# Minibinder variants against the THUMP domain of a probable tRNA sulfurtransferase

The target is the THUMP domain of the probable tRNA sulfurtransferase from Thermococcus kodakarensis.

Target sequence: REATEVLTRVFGIVSLSPAMEVDAELEKINKTALKLFRKKKRELNLEKPKFRVTARRITKEFPLKSPEIQAKVGEYILENEESEVNLHEYDIEVGVELMEGKAYIFVDK

Starting binder: SRELRRILRDAEKVIARFERRIFPEGGRYELPIFIVPPEPGERAPGGLPPIKIRIIIKNASSVDDRAIEEFKNAFRELMLSYGYAATVIHRVSN

Folding the sequences together gives this model.
């Protein structure tokens, strides 16, 4: 993945991201999000990282709406790991996408 | 890992190769495209570790179903060459 190839691919380009897939159940989403958060926190070697949670319902069968998912997952992380929520300045972004009875959970930045 | 990085690079090439064939009349992949590696010890039927890719195509007035199937076959063959049993999940959304 060379700089020239990346610049060419930025225009109309494919980007893959690893994610975990779990059944779309809040308990499973929370546990998986915390697992990935802890891994990223260790990689960054931060004692109290700032984070935010973003959620998107690709299909809308999940009973909670995106702001509710964001709040509950964020609360779970705060309760179980030394961290600080910051929507604008964050070290870690935890993403959740709901689709067809599954949740796809990833961490970025 | 080094293996995951190689898989991602090769998969990105396959996905990019099929982009214009799958939606020749316009559209886009929703980014990022998710790749789901296996959990430790996880096995598909047939004994290989599973790997999934999730692709969402947006704003396409039409898609070429034949190109989609060819892409799925190419992705499965690529993953098999790394020792994985692939599943391709796709959705067309407007």
């Amino acid at each position: 993945r060379e700089a020239t190839e990346v610049l060419t691919r930025v225009f109309g380009i494919v980007s893959l991201s690893p994610a975990m897939e779990v059944d779309a159940e809040l308990e499973k989403i929370n546990k998986t999000a915390l697992k990935l958060f802890r891994k990223k926190k260790r990689e960054l070697n931060l004692e109290k990282p700032k984070f935010r949670v973003t959620a998107r319902r690709i299909t809308k069968e999940f009973p909670l709406k995106s702001p509710e998912i964001q709040a509950k997952v964020g609360e779970y992380i705060l309760e179980n790991e030394e961290s600080e929520v910051n929507l604008h300045e964050y070290d870690i972004e935890v993403g959740v996408e709901l689709m067809e009875g599954k949740a796809y959970i990833f961490v970025d930045k | 890992s080094r293996e995951l990085r190689r898989i991602l690079r090769d998969a990105e090439k396959v996905i990019a190769r099929f982009e214009r064939r799958i939606f020749p009349e316009g559209g886009r992949y929703e980014l990022p495209i998710f790749i789901v590696p296996p959990e430790p010890g996880e096995r598909a039927p047939g004994g290989l570790p599973p790997i999934k890719i999730r692709i969402i195509i947006k704003n396409a007035s039409s898609v070429d179903d034949r190109a989609i199937e060819e892409f799925k076959n190419a992705f499965r063959e690529l993953m098999l060459s790394y020792g994985y049993a692939a599943t391709v999940i796709h959705r067309v959304s407007n």

All structures here are predicted, and every binding outcome is computed from their interfaces rather than measured.

## Charged residues on the second strand

The binder substitution R54F is predicted to be deleterious relative to the starting design. Arg54, on the second strand, forms a salt bridge with target Glu97 and lies against target Met99 and Tyr104. Phenylalanine keeps the packing but cannot pair with the acid. The binder also shifts, and its Glu12 and Tyr29 lose contact with target Leu16 and Val14, respectively, so the cost may come from accommodating a rigid ring as much as from removing a charge.

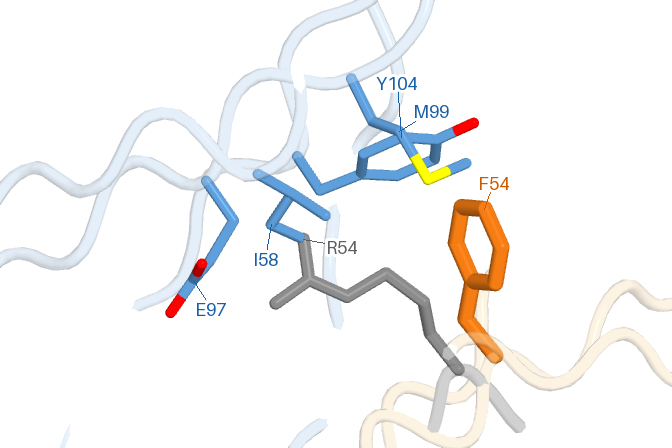
R54F, with the old side chain in gray, the new one in orange, and target Ile58, Glu97, Met99 and Tyr104 in blue. Only one of the repeated predictions is pictured each time, with dashes for its possible hydrogen bonds; some don't hold up in repeat predictions, and the text doesn't count them.

On the same strand, K52R is predicted to be neutral, and the starting design remains the running best. Arginine preserves the lysine's salt bridge to target Glu21, although it no longer packs against that residue. Either positive side chain appears to serve, and a salt bridge from binder Glu39 to target Lys35 disappears without evident cost.

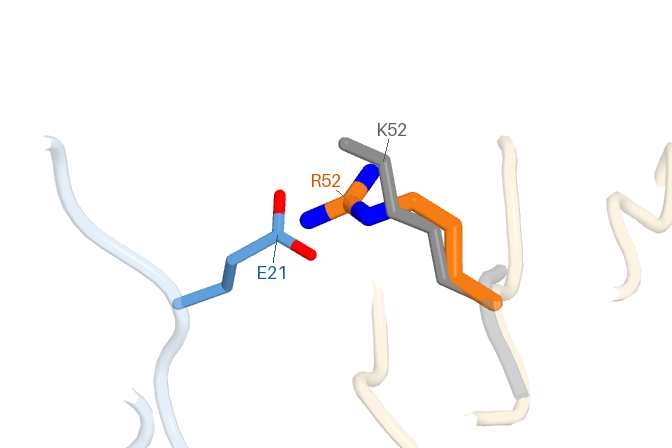
K52R beside target Glu21.

## The first strand and adjoining helix

Predicted affinity is lower for I33M, in the binder's first strand. Like isoleucine, methionine makes backbone hydrogen bonds with target Ser15 and Ser17 and rests on target Leu16, so the local contacts do not explain the result. Elsewhere, the binder gains contacts with target Arg9 and Phe11 but loses those made by its own Glu12 and Tyr29. The β-branched isoleucine may hold the strand in shape better than flexible methionine.

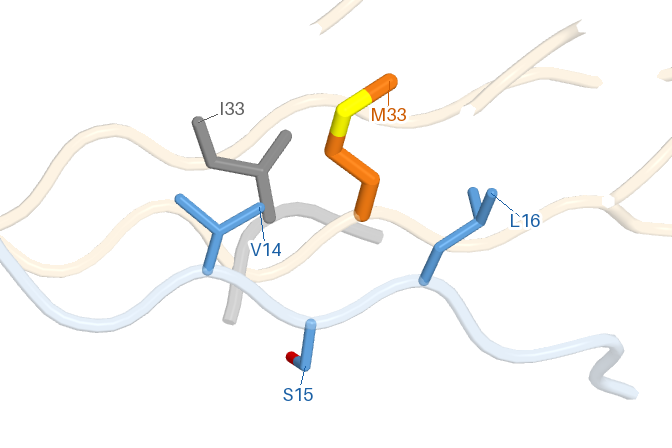
I33M with target Val14, Ser15 and Leu16.

The mutant A16M/E19Q/L31I/F34Y is predicted to be strongly deleterious. Binder positions 16 and 19, on the first helix, have little contact with the target before or after. On the strand, Ile31 gains backbone hydrogen bonds with target Ile13 and Ser15, while Tyr34 gains a hydrogen bond to target Glu97 and loses the phenylalanine's contact with target Tyr104. New hydrogen bonds thus do not guarantee an improvement, though no single substitution can be blamed.

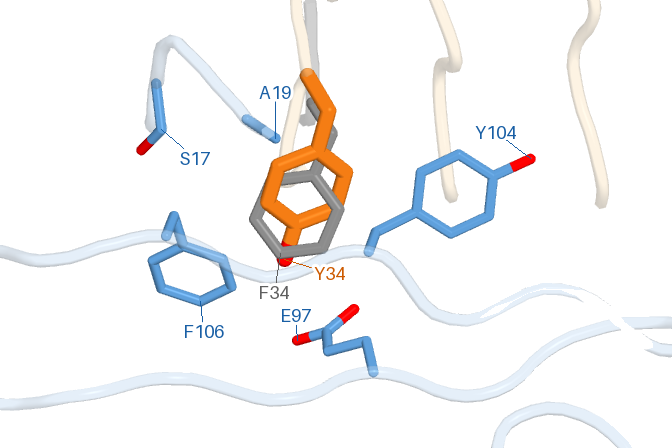
F34Y among target Ser17, Ala19, Glu97, Tyr104 and Phe106.

With F34L alone, predicted affinity is higher, and this mutant becomes the running best. Leucine retains the ring's contacts with target Ala19, Tyr104 and Phe106 and gives up those with the polar Ser17 and Glu97. Binder Leu31 now meets target Ser15, and binder Pro32 reaches target Phe106. A smaller hydrophobic side chain plausibly fits this largely nonpolar patch better and lets the neighboring strand residues settle.

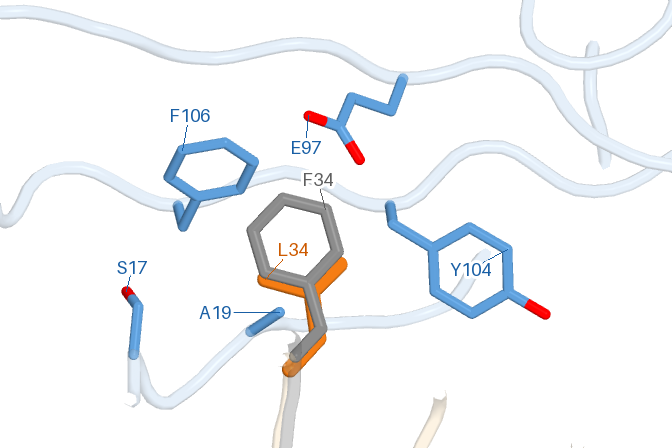
F34L with target Ser17, Ala19, Glu97, Tyr104 and Phe106.

Adding I33Q to the F34L design makes predicted affinity much lower. The binder can no longer be placed reliably on the target, so its new contacts cannot be interpreted. Isoleucine had covered target Leu16 from within the paired strand, and a polar amide is probably a poor partner for that hydrocarbon side chain.

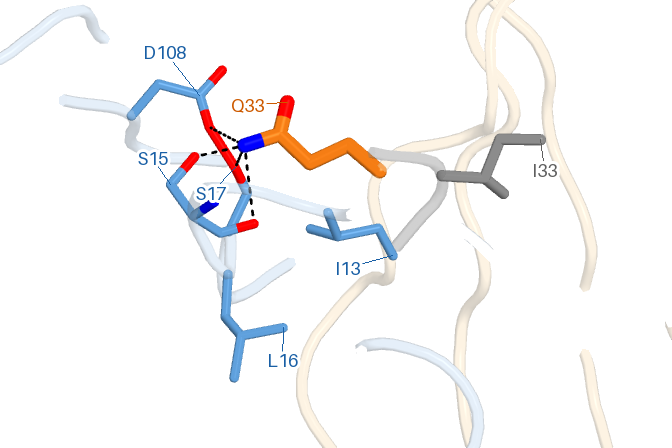
I33Q, with the previous binder superimposed on the new pose, near target Ile13, Ser15, Leu16, Ser17 and Asp108.

P32T, one residue earlier in the strand, is predicted to be neutral and is not adopted on its own. Proline lies against target Ser17 and Phe106, whereas threonine only grazes target Ser15. As the binder shifts, its Arg54 loses the salt bridge to target Glu97 and its Arg5 gains one with target Glu2. These changes may offset each other.

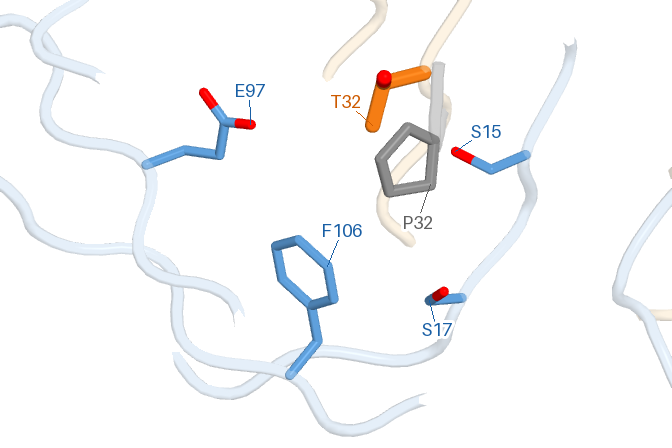
P32T near target Ser15, Ser17, Glu97 and Phe106.

## Across the sheet and helix

The combination E12A/P32T/R54V/S93V is predicted to be slightly beneficial, and all four substitutions join F34L in the running best. Val54 keeps contact with target Tyr104 but not Met99. It gives up the salt bridge to target Glu97, yet also removes a positive charge from the vicinity of target Arg56. Binder Ala12 on the helix, Thr32 on the first strand and Val93 on the third make only marginal contacts.

Elsewhere, binder Ala11 settles on target Leu16, and binder Tyr29 forms a backbone hydrogen bond with target Ile13. Reduced repulsion and a compact side chain at position 54 could contribute, but the gain cannot be assigned to one substitution.

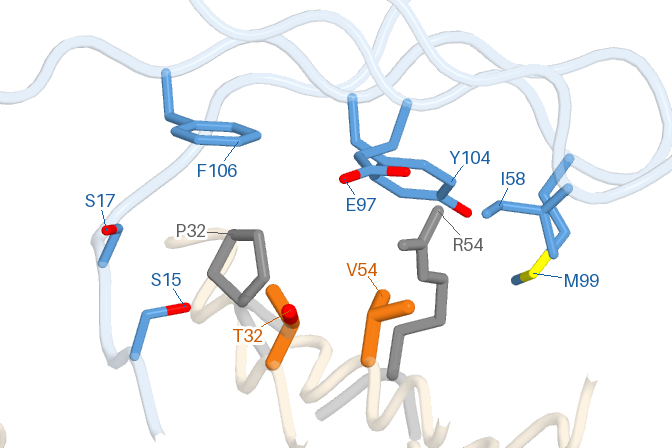
R54V and P32T with target residues including Ser15, Glu97, Met99, Tyr104 and Phe106.

K58R, on the second strand, is predicted to be beneficial and is carried into the running best. Both lysine and arginine form a salt bridge with target Glu97 and lie against target Arg56 despite the like charge. The only added contact is between binder Lys52 and target Tyr104, so the contacts offer little explanation. The broad guanidinium group may engage the acid, or stack on the target arginine, more favorably than an amine does.

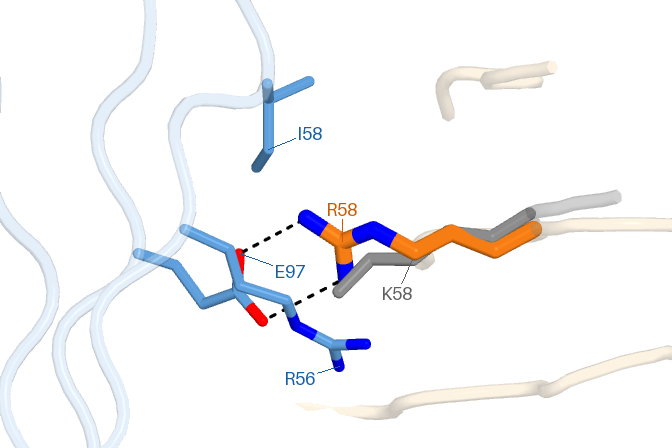
K58R beside target Arg56, Ile58 and Glu97.

## The paired strand and the loop before it

For G27T/R28Q/L31W/I33Q, predicted affinity is lower than for the running best. In the binder loop, Thr27 loses the glycine's backbone hydrogen bond to target Gly12, and Gln28 only brushes target Phe11, on which arginine had rested. Trp31 reproduces the leucine's contacts, while Gln33 keeps its backbone pairing but no longer covers target Leu16. That loss agrees with the earlier I33Q result, although the other substitutions may share the cost.

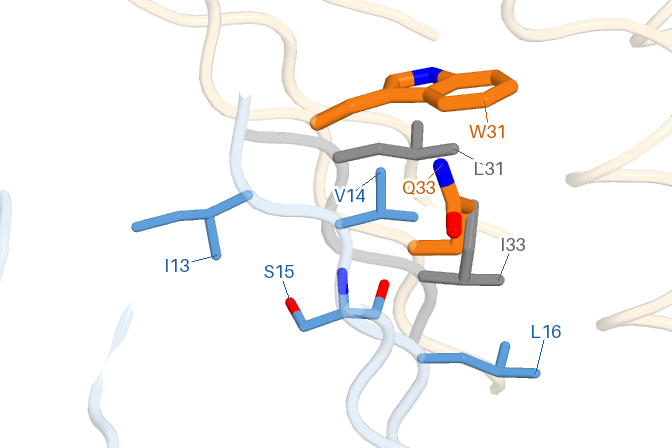
L31W and I33Q along target Ile13, Val14, Ser15 and Leu16.

L31K leaves predicted affinity about the same, and the running best keeps leucine. Either residue makes backbone hydrogen bonds with target Ile13 and Ser15 and leans on target Val14. The methylene groups of lysine apparently replace the leucine's packing, and the backbone pairing tolerates the change.

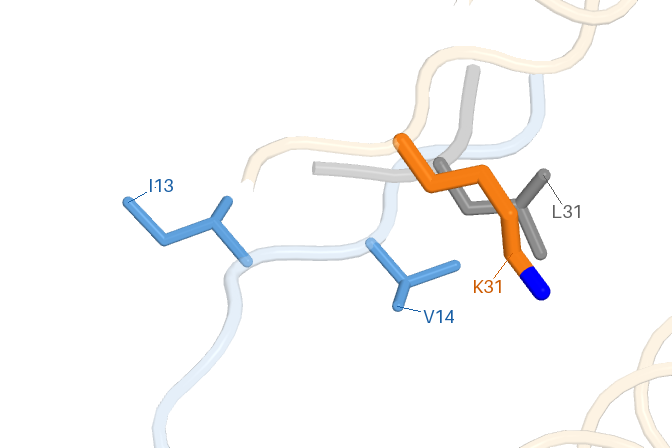
L31K next to target Ile13 and Val14.

In the loop, Y29F is predicted to be neutral and is not retained. Phenylalanine preserves the contact with target Gly12 and the backbone hydrogen bond to target Ile13, and adds both packing and a backbone hydrogen bond with target Phe11. The tyrosine hydroxyl therefore seems dispensable.

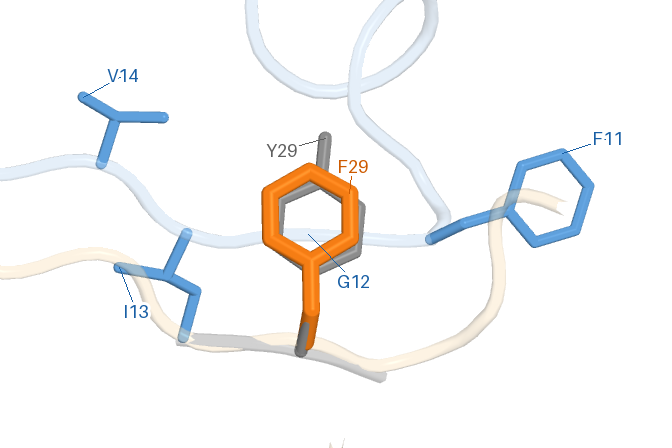
Y29F with target Phe11, Gly12, Ile13 and Val14.

## The helix and loop flanking the strand

The first-helix substitution L8M is also predicted to be neutral, leaving the running best unchanged. Leucine sits on target Leu16 and Pro18, and methionine touches both as well as target Ser17. Either hydrophobic side chain appears to cover this surface adequately. As in the previous two mutants, binder Lys52 loses contact with target Tyr104, which suggests that this contact matters little.

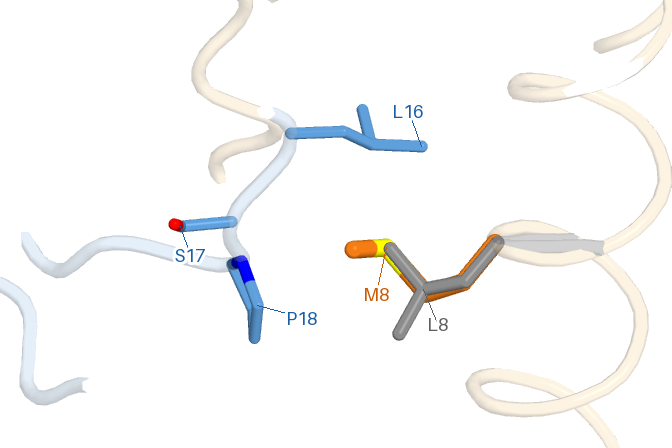
L8M against target Leu16, Ser17 and Pro18.

Predicted affinity is essentially unchanged by Y29N, so tyrosine stays. Asparagine keeps the backbone hydrogen bond to target Ile13, adds one to target Gly12 and contacts target Phe11. Binder Ile15, Glu19 and Phe23 also gather on that phenylalanine, while several contacts lapse, including the bond from binder Gly27 to target Gly12. Position 29 seems to contribute mainly through its backbone, with no need for a ring.

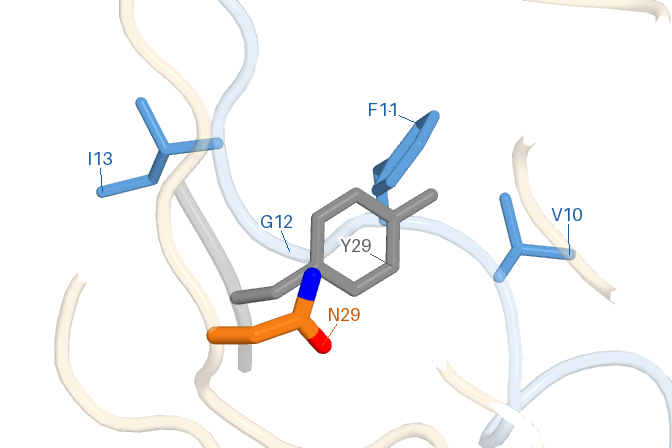
Y29N with target Val10, Phe11, Gly12 and Ile13.

## The overall interface

The best design carries E12A/P32T/F34L/R54V/K58R/S93V. Its predicted affinity is far higher than that of the starting design, and its interface is modelled with confidence.

Final binder: SRELRRILRDAAKVIARFERRIFPEGGRYELTILIVPPEPGERAPGGLPPIKIVIIIRNASSVDDRAIEEFKNAFRELMLSYGYAATVIHRVVN

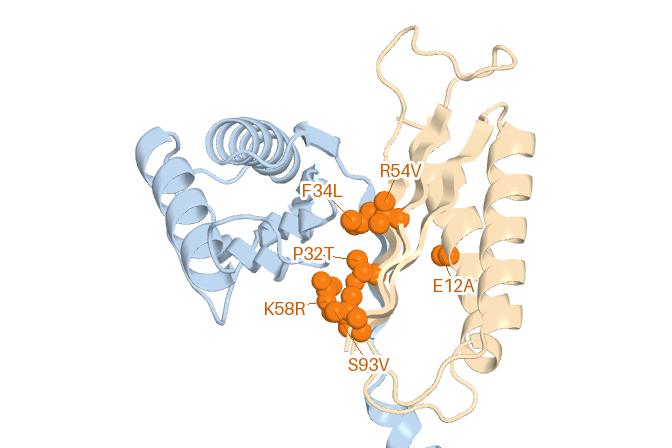
The final complex, with the target in pale blue, the binder in pale orange, and side chains that differ from the start as orange spheres.

The predictions favor a binder that pairs its backbone with the target segment from Gly12 to Ala19, here through binder positions 27, 29, 31, 33 and 35. Hydrophobic side chains accompany that pairing: binder Leu8, Ala11, Ile15, Ile33 and Ile35 surround target Leu16. Isoleucine is the best of the residues tried at position 33, and leucine is preferred to phenylalanine at position 34, facing target Ala19, Tyr104 and Phe106.

Around this core, the modelled interface uses complementary charges. Arginine is favored over lysine at binder position 58, opposite target Glu97, while either serves at position 52, opposite target Glu21. Binder Glu30 and Arg91 pair with target Arg56 and Glu100, respectively, although neither is tested by substitution. Binder positions 8, 29, 31 and 32 tolerate the single substitutions tried.

The predictions argue against methionine and especially glutamine at binder position 33. They also disfavor phenylalanine at position 54, where the smaller valine is accepted in combination with other substitutions.